A nanobody against a LexA-type DNA-binding domain from Mycobacterium virus Wildcat

The surface covered by this nanobody was the exposed side of a helix, with the loops beside it, on the LexA repressor DNA-binding domain-containing protein of Mycobacterium virus Wildcat. Every structure and every effect on binding described here came from computational prediction, and none was measured.

The target sequence was: MSAKSSVDMLSEARHTDILVFIEKYWASNGFAPSVRDITKGVGLNSPATTKHHLDKLKALGRITFTPGIARSVRVTL

The starting nanobody, 118 residues long, was: QVQLVESGGGLVQPGGSLRLSCVDSRSILSRSIKNWYRQAPGKERELVAALYVVGVAEYADSVKGRFTISRDNAKNTVYLQMRDLKPEDTAVYYCNLVPLGTGRETPWGQGTQVTVSS

Co-folded model of the target and the binder:
Amino acid sequence: MSAKSSVDMLSEARHTDILVFIEKYWASNGFAPSVRDITKGVGLNSPATTKHHLDKLKALGRITFTPGIARSVRVTL
Amino acid sequence: QVQLVESGGGLVQPGGSLRLSCVDSRSILSRSIKNWYRQAPGKERELVAALYVVGVAEYADSVKGRFTISRDNAKNTVYLQMRDLKPEDTAVYYCNLVPLGTGRETPWGQGTQVTVSS
């Protein structure tokens, strides 16, 4: 098992924060957060940065969403 | 109907330990946020610990480092391991689940009494 880089560890921490936020938001509201909701909730500077992380999480199989459809994000069960 | 049964409470001296259990008869635990709450006499019910589907746990500041939430999916059980108990921890402890996609907590059970007294 190779050691992970510090960049990889920071990405994993950011991804964990996003996943937890999505769960908490859904639990509290009964519907998924928007990209803007996530941006504010995890302390990112822009929706574009958030979208980049969501694309990566989808590629990793950690979430699903429908491009162009607001509030369609879900954590993979 | 979801039925949650809390157990493991009791009378314990300060500094002691207890492990609370919450059994989920409907087998929804693995897809739910798992919570432990407590309510002391004359106080509002407060969240003590949460275990998210993604595996992250969060704790109230008053119990960090002393309490650990965990689960055993095969036994449909959520645990709250309590160590270094203090009189301030005296309360009825409740569990509940929030199944993802419903936006609703399960109904409250009867809870289990924890009394910390010298």

Residues are numbered sequentially along each chain, without an antibody numbering scheme. In the starting model, the binder's CDR2 lay along the target helix. Its Y52 rested against target V20, E23 and K24, while V53 and V54 made backbone hydrogen bonds to E23. Binder V54 also touched target L19, V56 touched V20, and E58 formed a salt bridge with K24. Binder I33 in CDR1 and L100 in CDR3 both met target E23, and V98 in CDR3 met A27. Each round altered the best design so far, the incumbent, and was compared with it.

Round 1 combined V54L in CDR2 with G101I in CDR3, and the variant was predicted to bind worse. Binder V54 had sat against target L19 with its backbone bonded to E23, whereas G101 had only grazed W26. The variant could not be placed reliably on the target. Both changes added bulk, but the loss could not be assigned to either, and the starting design stayed.

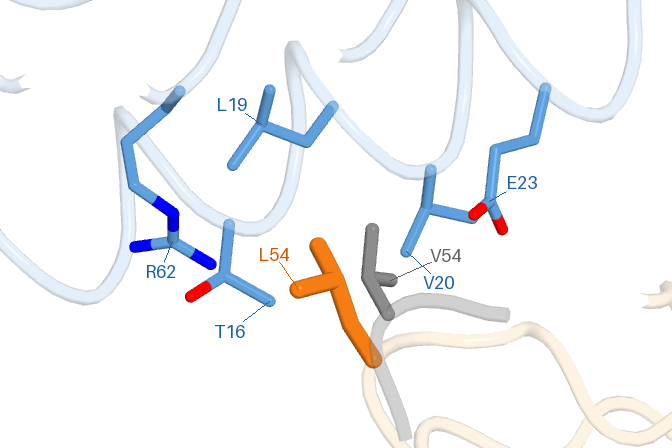
V54L near target L19, V20 and E23, with the old side chain in gray, the new one in orange and target residues in blue. Only one of the repeated predictions is pictured each time, with dashes for its possible hydrogen bonds; only those that persist from model to model count as bonds in the text.

Round 2 tried G103A in CDR3, which was predicted to be neutral. The glycine had brushed target W26, A27 and G30, and the alanine brushed only G30. A methyl group apparently neither obstructed the interface nor added anything useful, and the change was not kept.

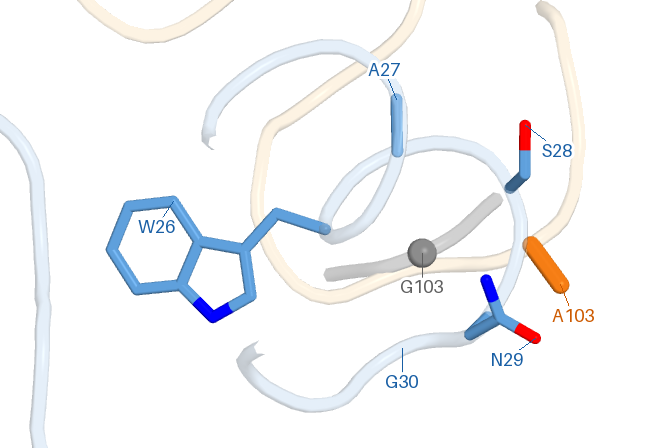
G103A beside target W26, A27 and G30.

In round 3, E58D left predicted binding about the same. Aspartate has the charge of glutamate but is one carbon shorter, and D58 kept no steady contact in place of the salt bridge to target K24. Elsewhere, binder I33 and L100 came against target A27, and G103 formed a backbone hydrogen bond with it. Either the salt bridge was worth little or these gains offset it. The incumbent retained E58.

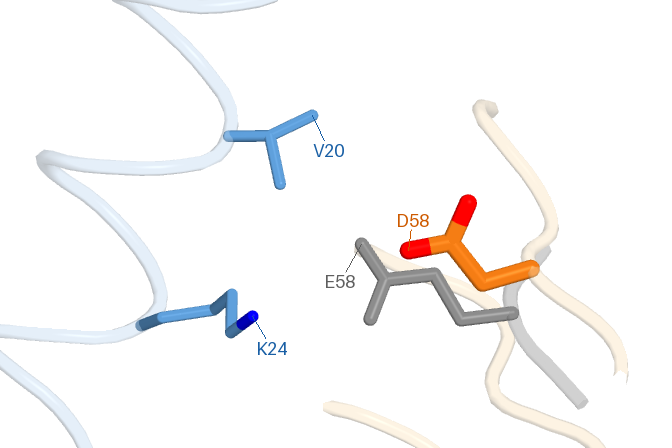
E58D with target V20 and K24.

Y52N, in round 4, was predicted to be strongly deleterious and was discarded. The tyrosine in CDR2 had spanned target V20, E23 and K24, and no dependable binding position emerged with asparagine. An aromatic ring can cover both a valine and the hydrocarbon stems of charged side chains, which a short polar amide probably could not do.

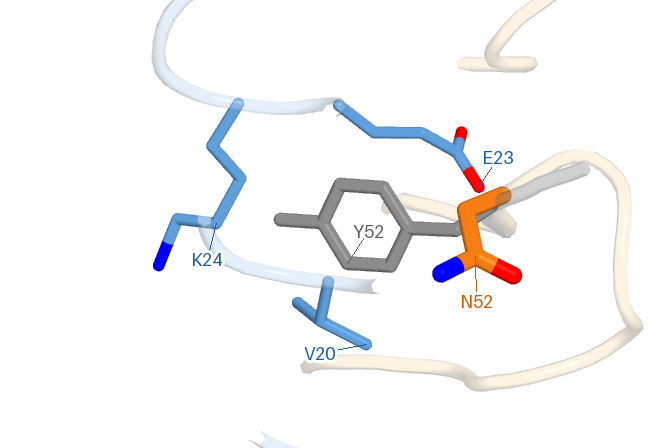
Y52N laid onto the earlier design's pose, with target V20, E23 and K24.

Round 5 made V53K, and the design was predicted to bind worse. Binder V53 had both pressed against target E23 and bonded to it through the backbone. A lysine near a glutamate might seem attractive, but the complex became too uncertain to show any such pairing. A long, flexible chain may have been a poor substitute for a compact branched one, and valine stayed.

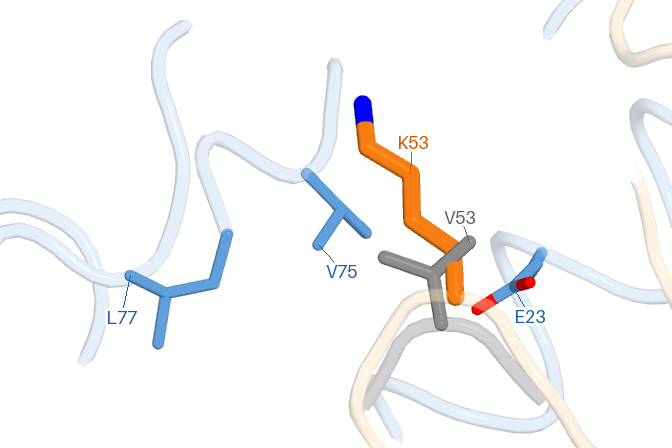
V53K with target E23, V75 and L77.

Round 6 tested V54H, a change predicted to be deleterious. The valine's contact with target L19 and its backbone bond to E23 gave way to an uncertain placement. Leucine here had also been part of a poorer design, so the site may have had little room for anything larger than valine. The incumbent was unchanged.

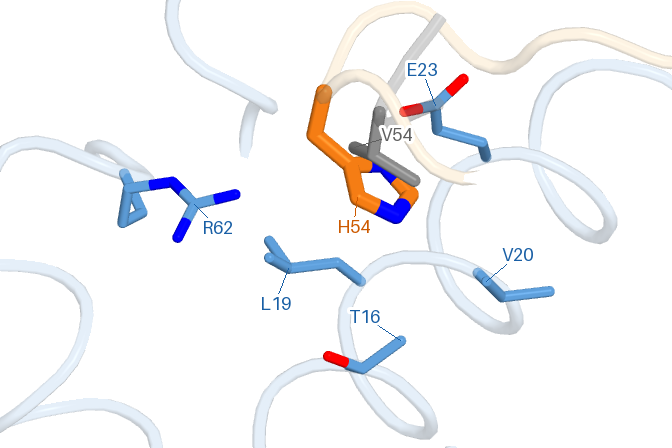
V54H near target L19, V20 and E23.

Round 7 paired G101I with G103W, and this design was predicted to bind better. Both CDR3 glycines had made only glancing contacts. Now I101 lay against target L77, and W103 covered A27 and G30 while hydrogen bonding to the backbone of A27. Binder P99 also gained a backbone hydrogen bond to target W26. The larger side chains plausibly filled unused space and steadied the loop, though their shares could not be separated. The result also made V54L the likelier culprit in round 1. This variant became the incumbent.

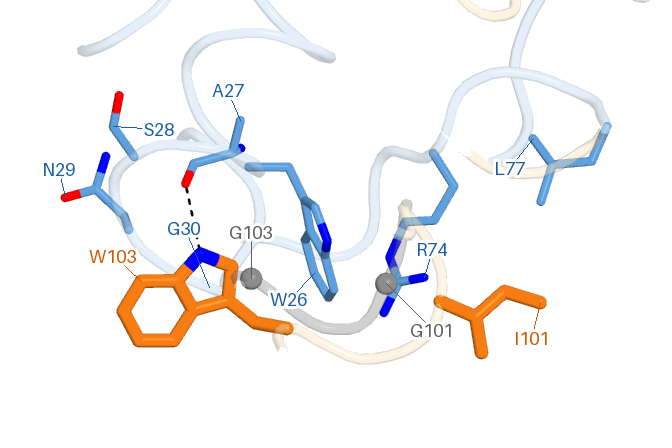
G101I and G103W with target W26, A27, G30, R74 and L77.

For round 8, Y52S and V53H were made together, and predicted binding was far worse. The original pair had covered target V20, E23 and K24, and the variant found no convincing position. Serine removed the ring at 52 while histidine put a polar ring at 53. Each position had already responded badly to a different change, so either could have contributed, and neither change was kept.

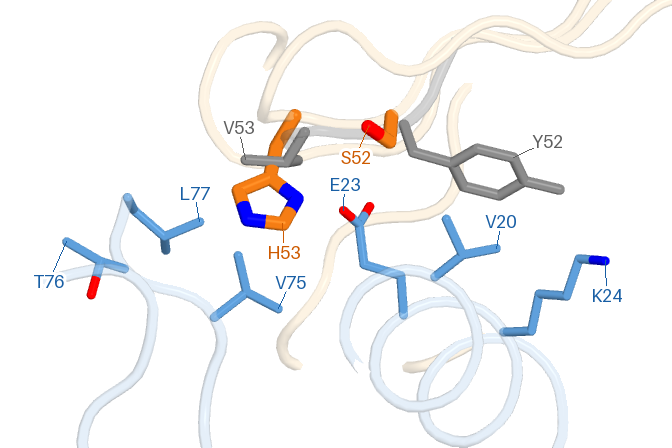
Y52S and V53H laid onto the earlier design's pose, with target V20, E23, K24 and L77.

The round 9 pair, L100A and T102W, was predicted to be highly deleterious. In the incumbent, binder L100 nestled among target E23, W26 and L77 and made backbone hydrogen bonds to W26 and R74, while T102 only skimmed W26. The variant's placement was unreliable. Shrinking the well-connected leucine was a plausible cause, but the bulky tryptophan might also have disturbed CDR3. Both were dropped.

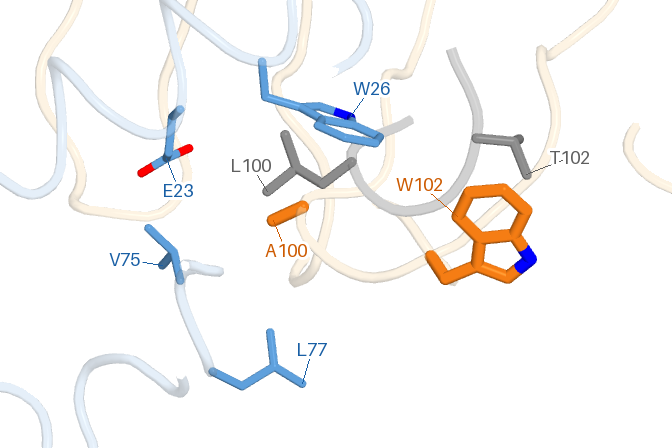
L100A and T102W with target E23, W26, V75 and L77.

Round 10 introduced I101F, which was predicted to be beneficial. Isoleucine had reached target L77, whereas phenylalanine lay against W26, R74, V75 and L77. Its flat ring seemed better able to bridge the helix and the loop near the target's C terminus. Although binder W103 lost its packing against target A27, the variant took over as the incumbent, carrying F101 and W103.

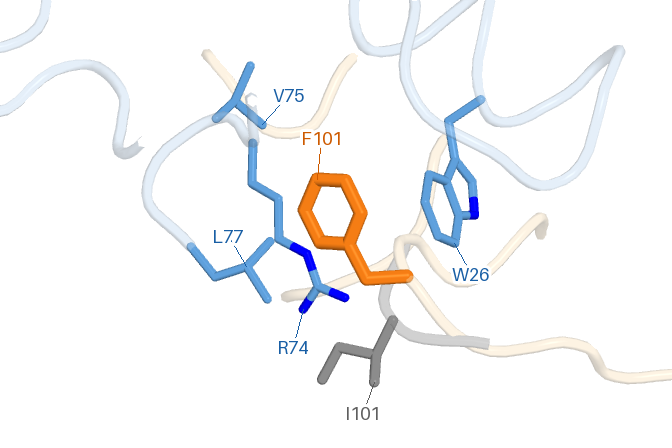
I101F with target W26, R74, V75 and L77.

With V53A in round 11, the nanobody was predicted to bind worse. Alanine preserved the backbone hydrogen bond to target E23 but lost the valine's packing against that residue, and binder F101 lost touch with target L77. Because the hydrogen bond survived, the valine side chain itself appeared to matter, and it was retained.

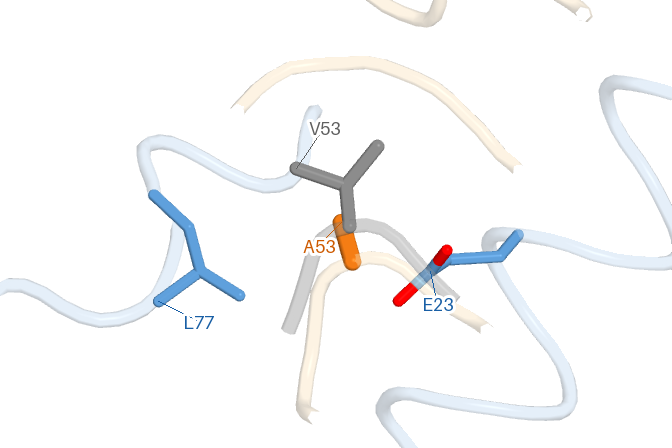
V53A with target E23 and L77.

Round 12 took I33G in CDR1, and the prediction was for much worse binding. The isoleucine had leaned on target E23, and without it the model gave no trustworthy complex. That contact alone hardly explained so large a loss. Glycine may also have loosened the binder's own loops by removing a hydrophobic support. I33 stayed.

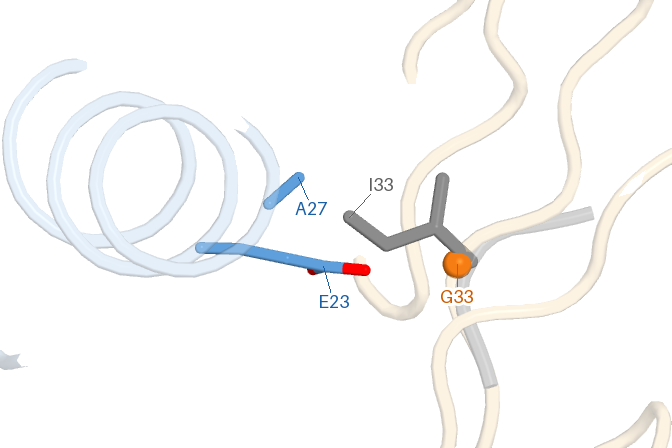
I33G with target E23 and A27.

Round 13 joined Y52H to L100Q, a combination predicted to be strongly deleterious. Binder Y52 had covered target V20, E23 and K24, and L100 had sat among E23, W26 and L77. No reliable arrangement replaced these contacts. Both changes put more polar groups where broad nonpolar surfaces had been, but the round could not show which mattered more. The incumbent stood.

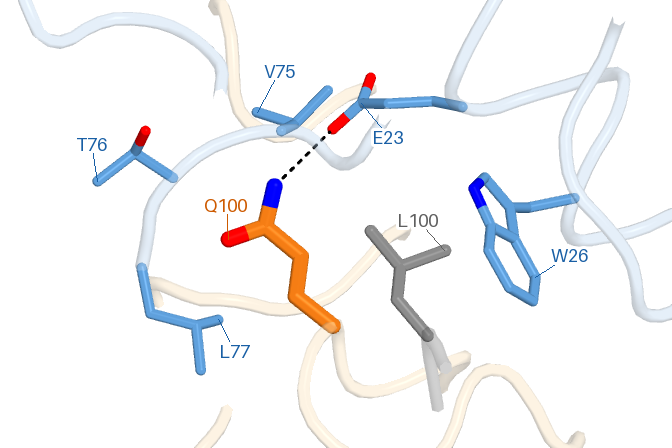
L100Q with target E23, W26, V75 and L77.

V56I, the CDR2 change in round 14, was predicted to bind worse. Isoleucine kept the valine's contact with target V20 and reached T16 as well, but binder F101 came away from target L77. The extra carbon may have shifted the nanobody enough to cost it contact at the other end of the interface. A local gain did not ensure an overall one, and V56 remained.

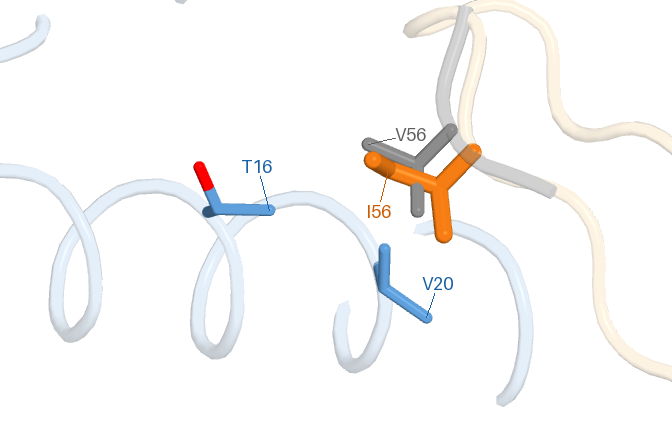
V56I with target T16 and V20.

In round 15, Y52K gave a design predicted to bind far worse, and it was set aside. The tyrosine's contacts with target V20, E23 and K24 were replaced by no well-defined interface. Lysine offered length and a charge opposite to E23, but it lacked a flat face and shared the charge of K24. Together with the asparagine, serine and histidine variants, this suggested a need for tyrosine's broad ring.

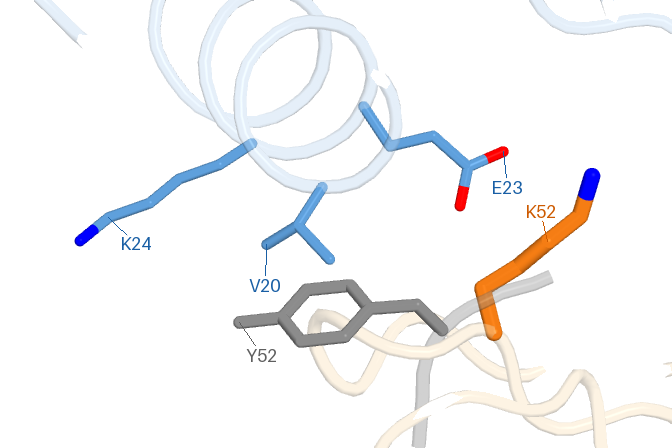
Y52K with target V20, E23 and K24.

Round 16 tried F101G, which was predicted to be severely deleterious. Where phenylalanine had lain against target W26, R74, V75 and L77, glycine merely grazed W26 and R74. Binder L100 also exchanged its contact with target W26 for one with V75. Since W103 was still present, the tryptophan evidently could not make up for an empty position 101. The incumbent kept F101.

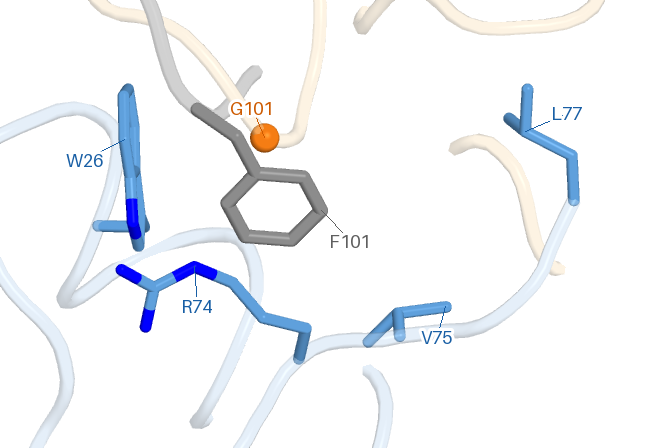
F101G with target W26, R74, V75 and L77.

Round 17 made V56P, and much worse binding was predicted. Valine had rested on target V20, but the proline variant could not be positioned with confidence. Proline restricts the backbone and removes an amide hydrogen, so it may have distorted CDR2. It was not carried forward.

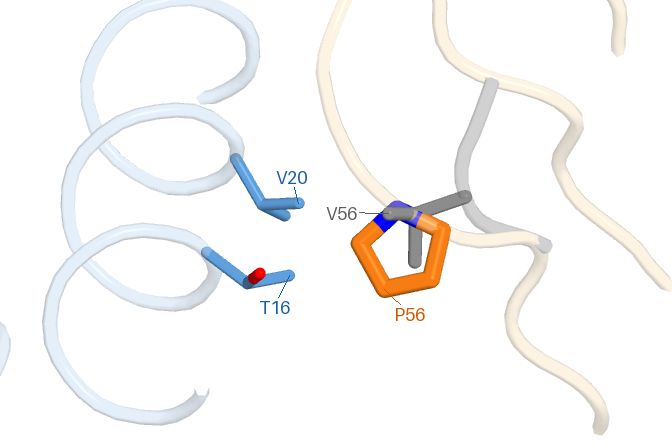
V56P laid onto the earlier design's pose, with target T16 and V20.

V98D and F101G came together in round 18 and were predicted to be strongly deleterious. Binder V98 had sat against target A27, which aspartate scarcely touched, and G101 kept only a faint contact with W26 in place of the phenylalanine's broad coverage. A carboxylate is a poor match for an alanine methyl, but F101G alone had already caused a large predicted loss, so the cost of V98D remained unknown. Neither was adopted.

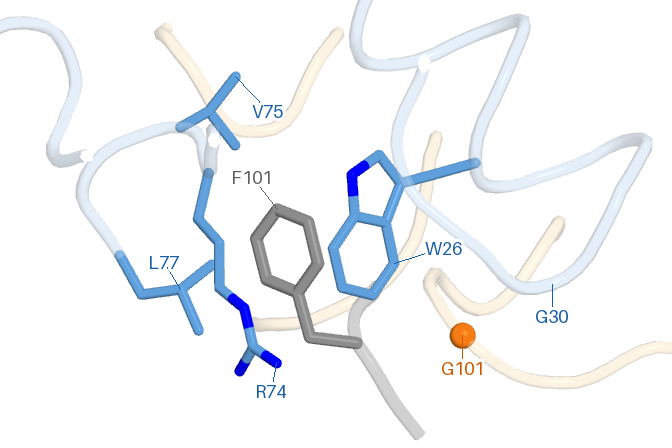
F101G with target W26, G30, R74, V75 and L77.

Round 19 tested F101H, and the variant was predicted to bind better. Histidine gave up the phenylalanine's packing against target W26 and V75 but stayed against R74 and L77. It also made a backbone hydrogen bond to R74 and a side-chain hydrogen bond to the backbone of V75. A ring with polar nitrogens appeared to suit a loop that offered both nonpolar surface and exposed backbone. This design became the incumbent.

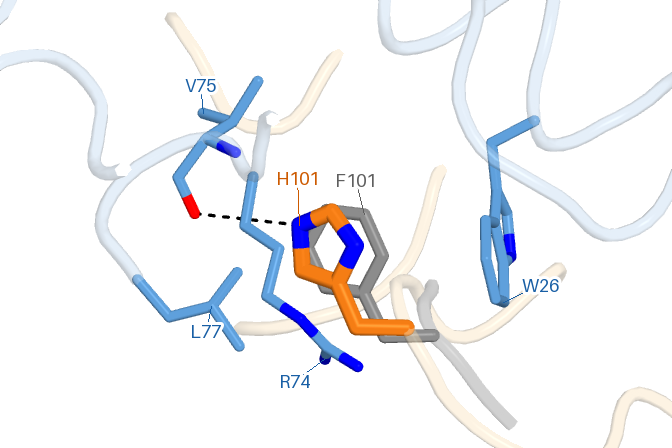
F101H with target W26, R74, V75 and L77.

That design was the best overall. It differed from the start by G101H and G103W and was predicted to bind far better, with moderate confidence in the modelled interface.

Its sequence was: QVQLVESGGGLVQPGGSLRLSCVDSRSILSRSIKNWYRQAPGKERELVAALYVVGVAEYADSVKGRFTISRDNAKNTVYLQMRDLKPEDTAVYYCNLVPLHTWRETPWGQGTQVTVSS

The starting CDR2 contacts persisted in this model. Binder R31 now touched target L77, and R104 hydrogen bonded to the backbone of A27. W103 was no longer among the clear contacts, so its own contribution remained unsettled.

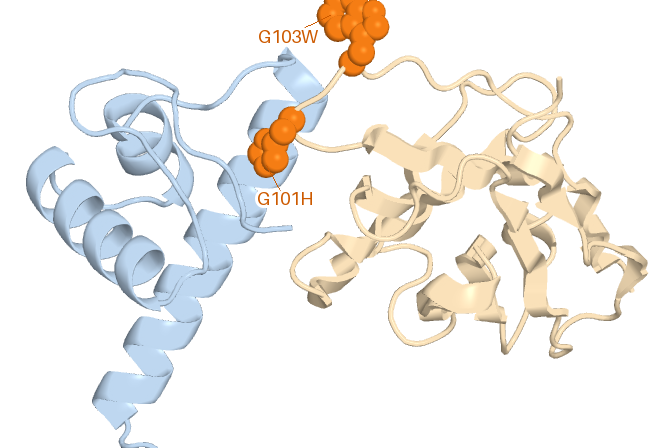
The whole final complex, with the target in pale blue, the binder in pale orange and the side chains that differ from the start as orange spheres.

For this target, the predictions favored a binder that held the helix around E23 and reached across to the loop bearing R74, V75 and L77. On the helix, they favored tyrosine at binder position 52 over target V20, E23 and K24, compact valines at 53, 54 and 56, and isoleucine at 33. Leucine at 100, among target E23, W26 and L77, looked worth keeping, although it was only changed in pairs. Position 101 did best with a ring, especially histidine, which could both pack against the target loop and bond to its backbone. The salt bridge from binder E58 to target K24 seemed replaceable. The predictions argued against small or charged replacements at 52, lysine or alanine at 53, larger side chains at 54 or 56, proline at 56, and glycine at 33 or 101.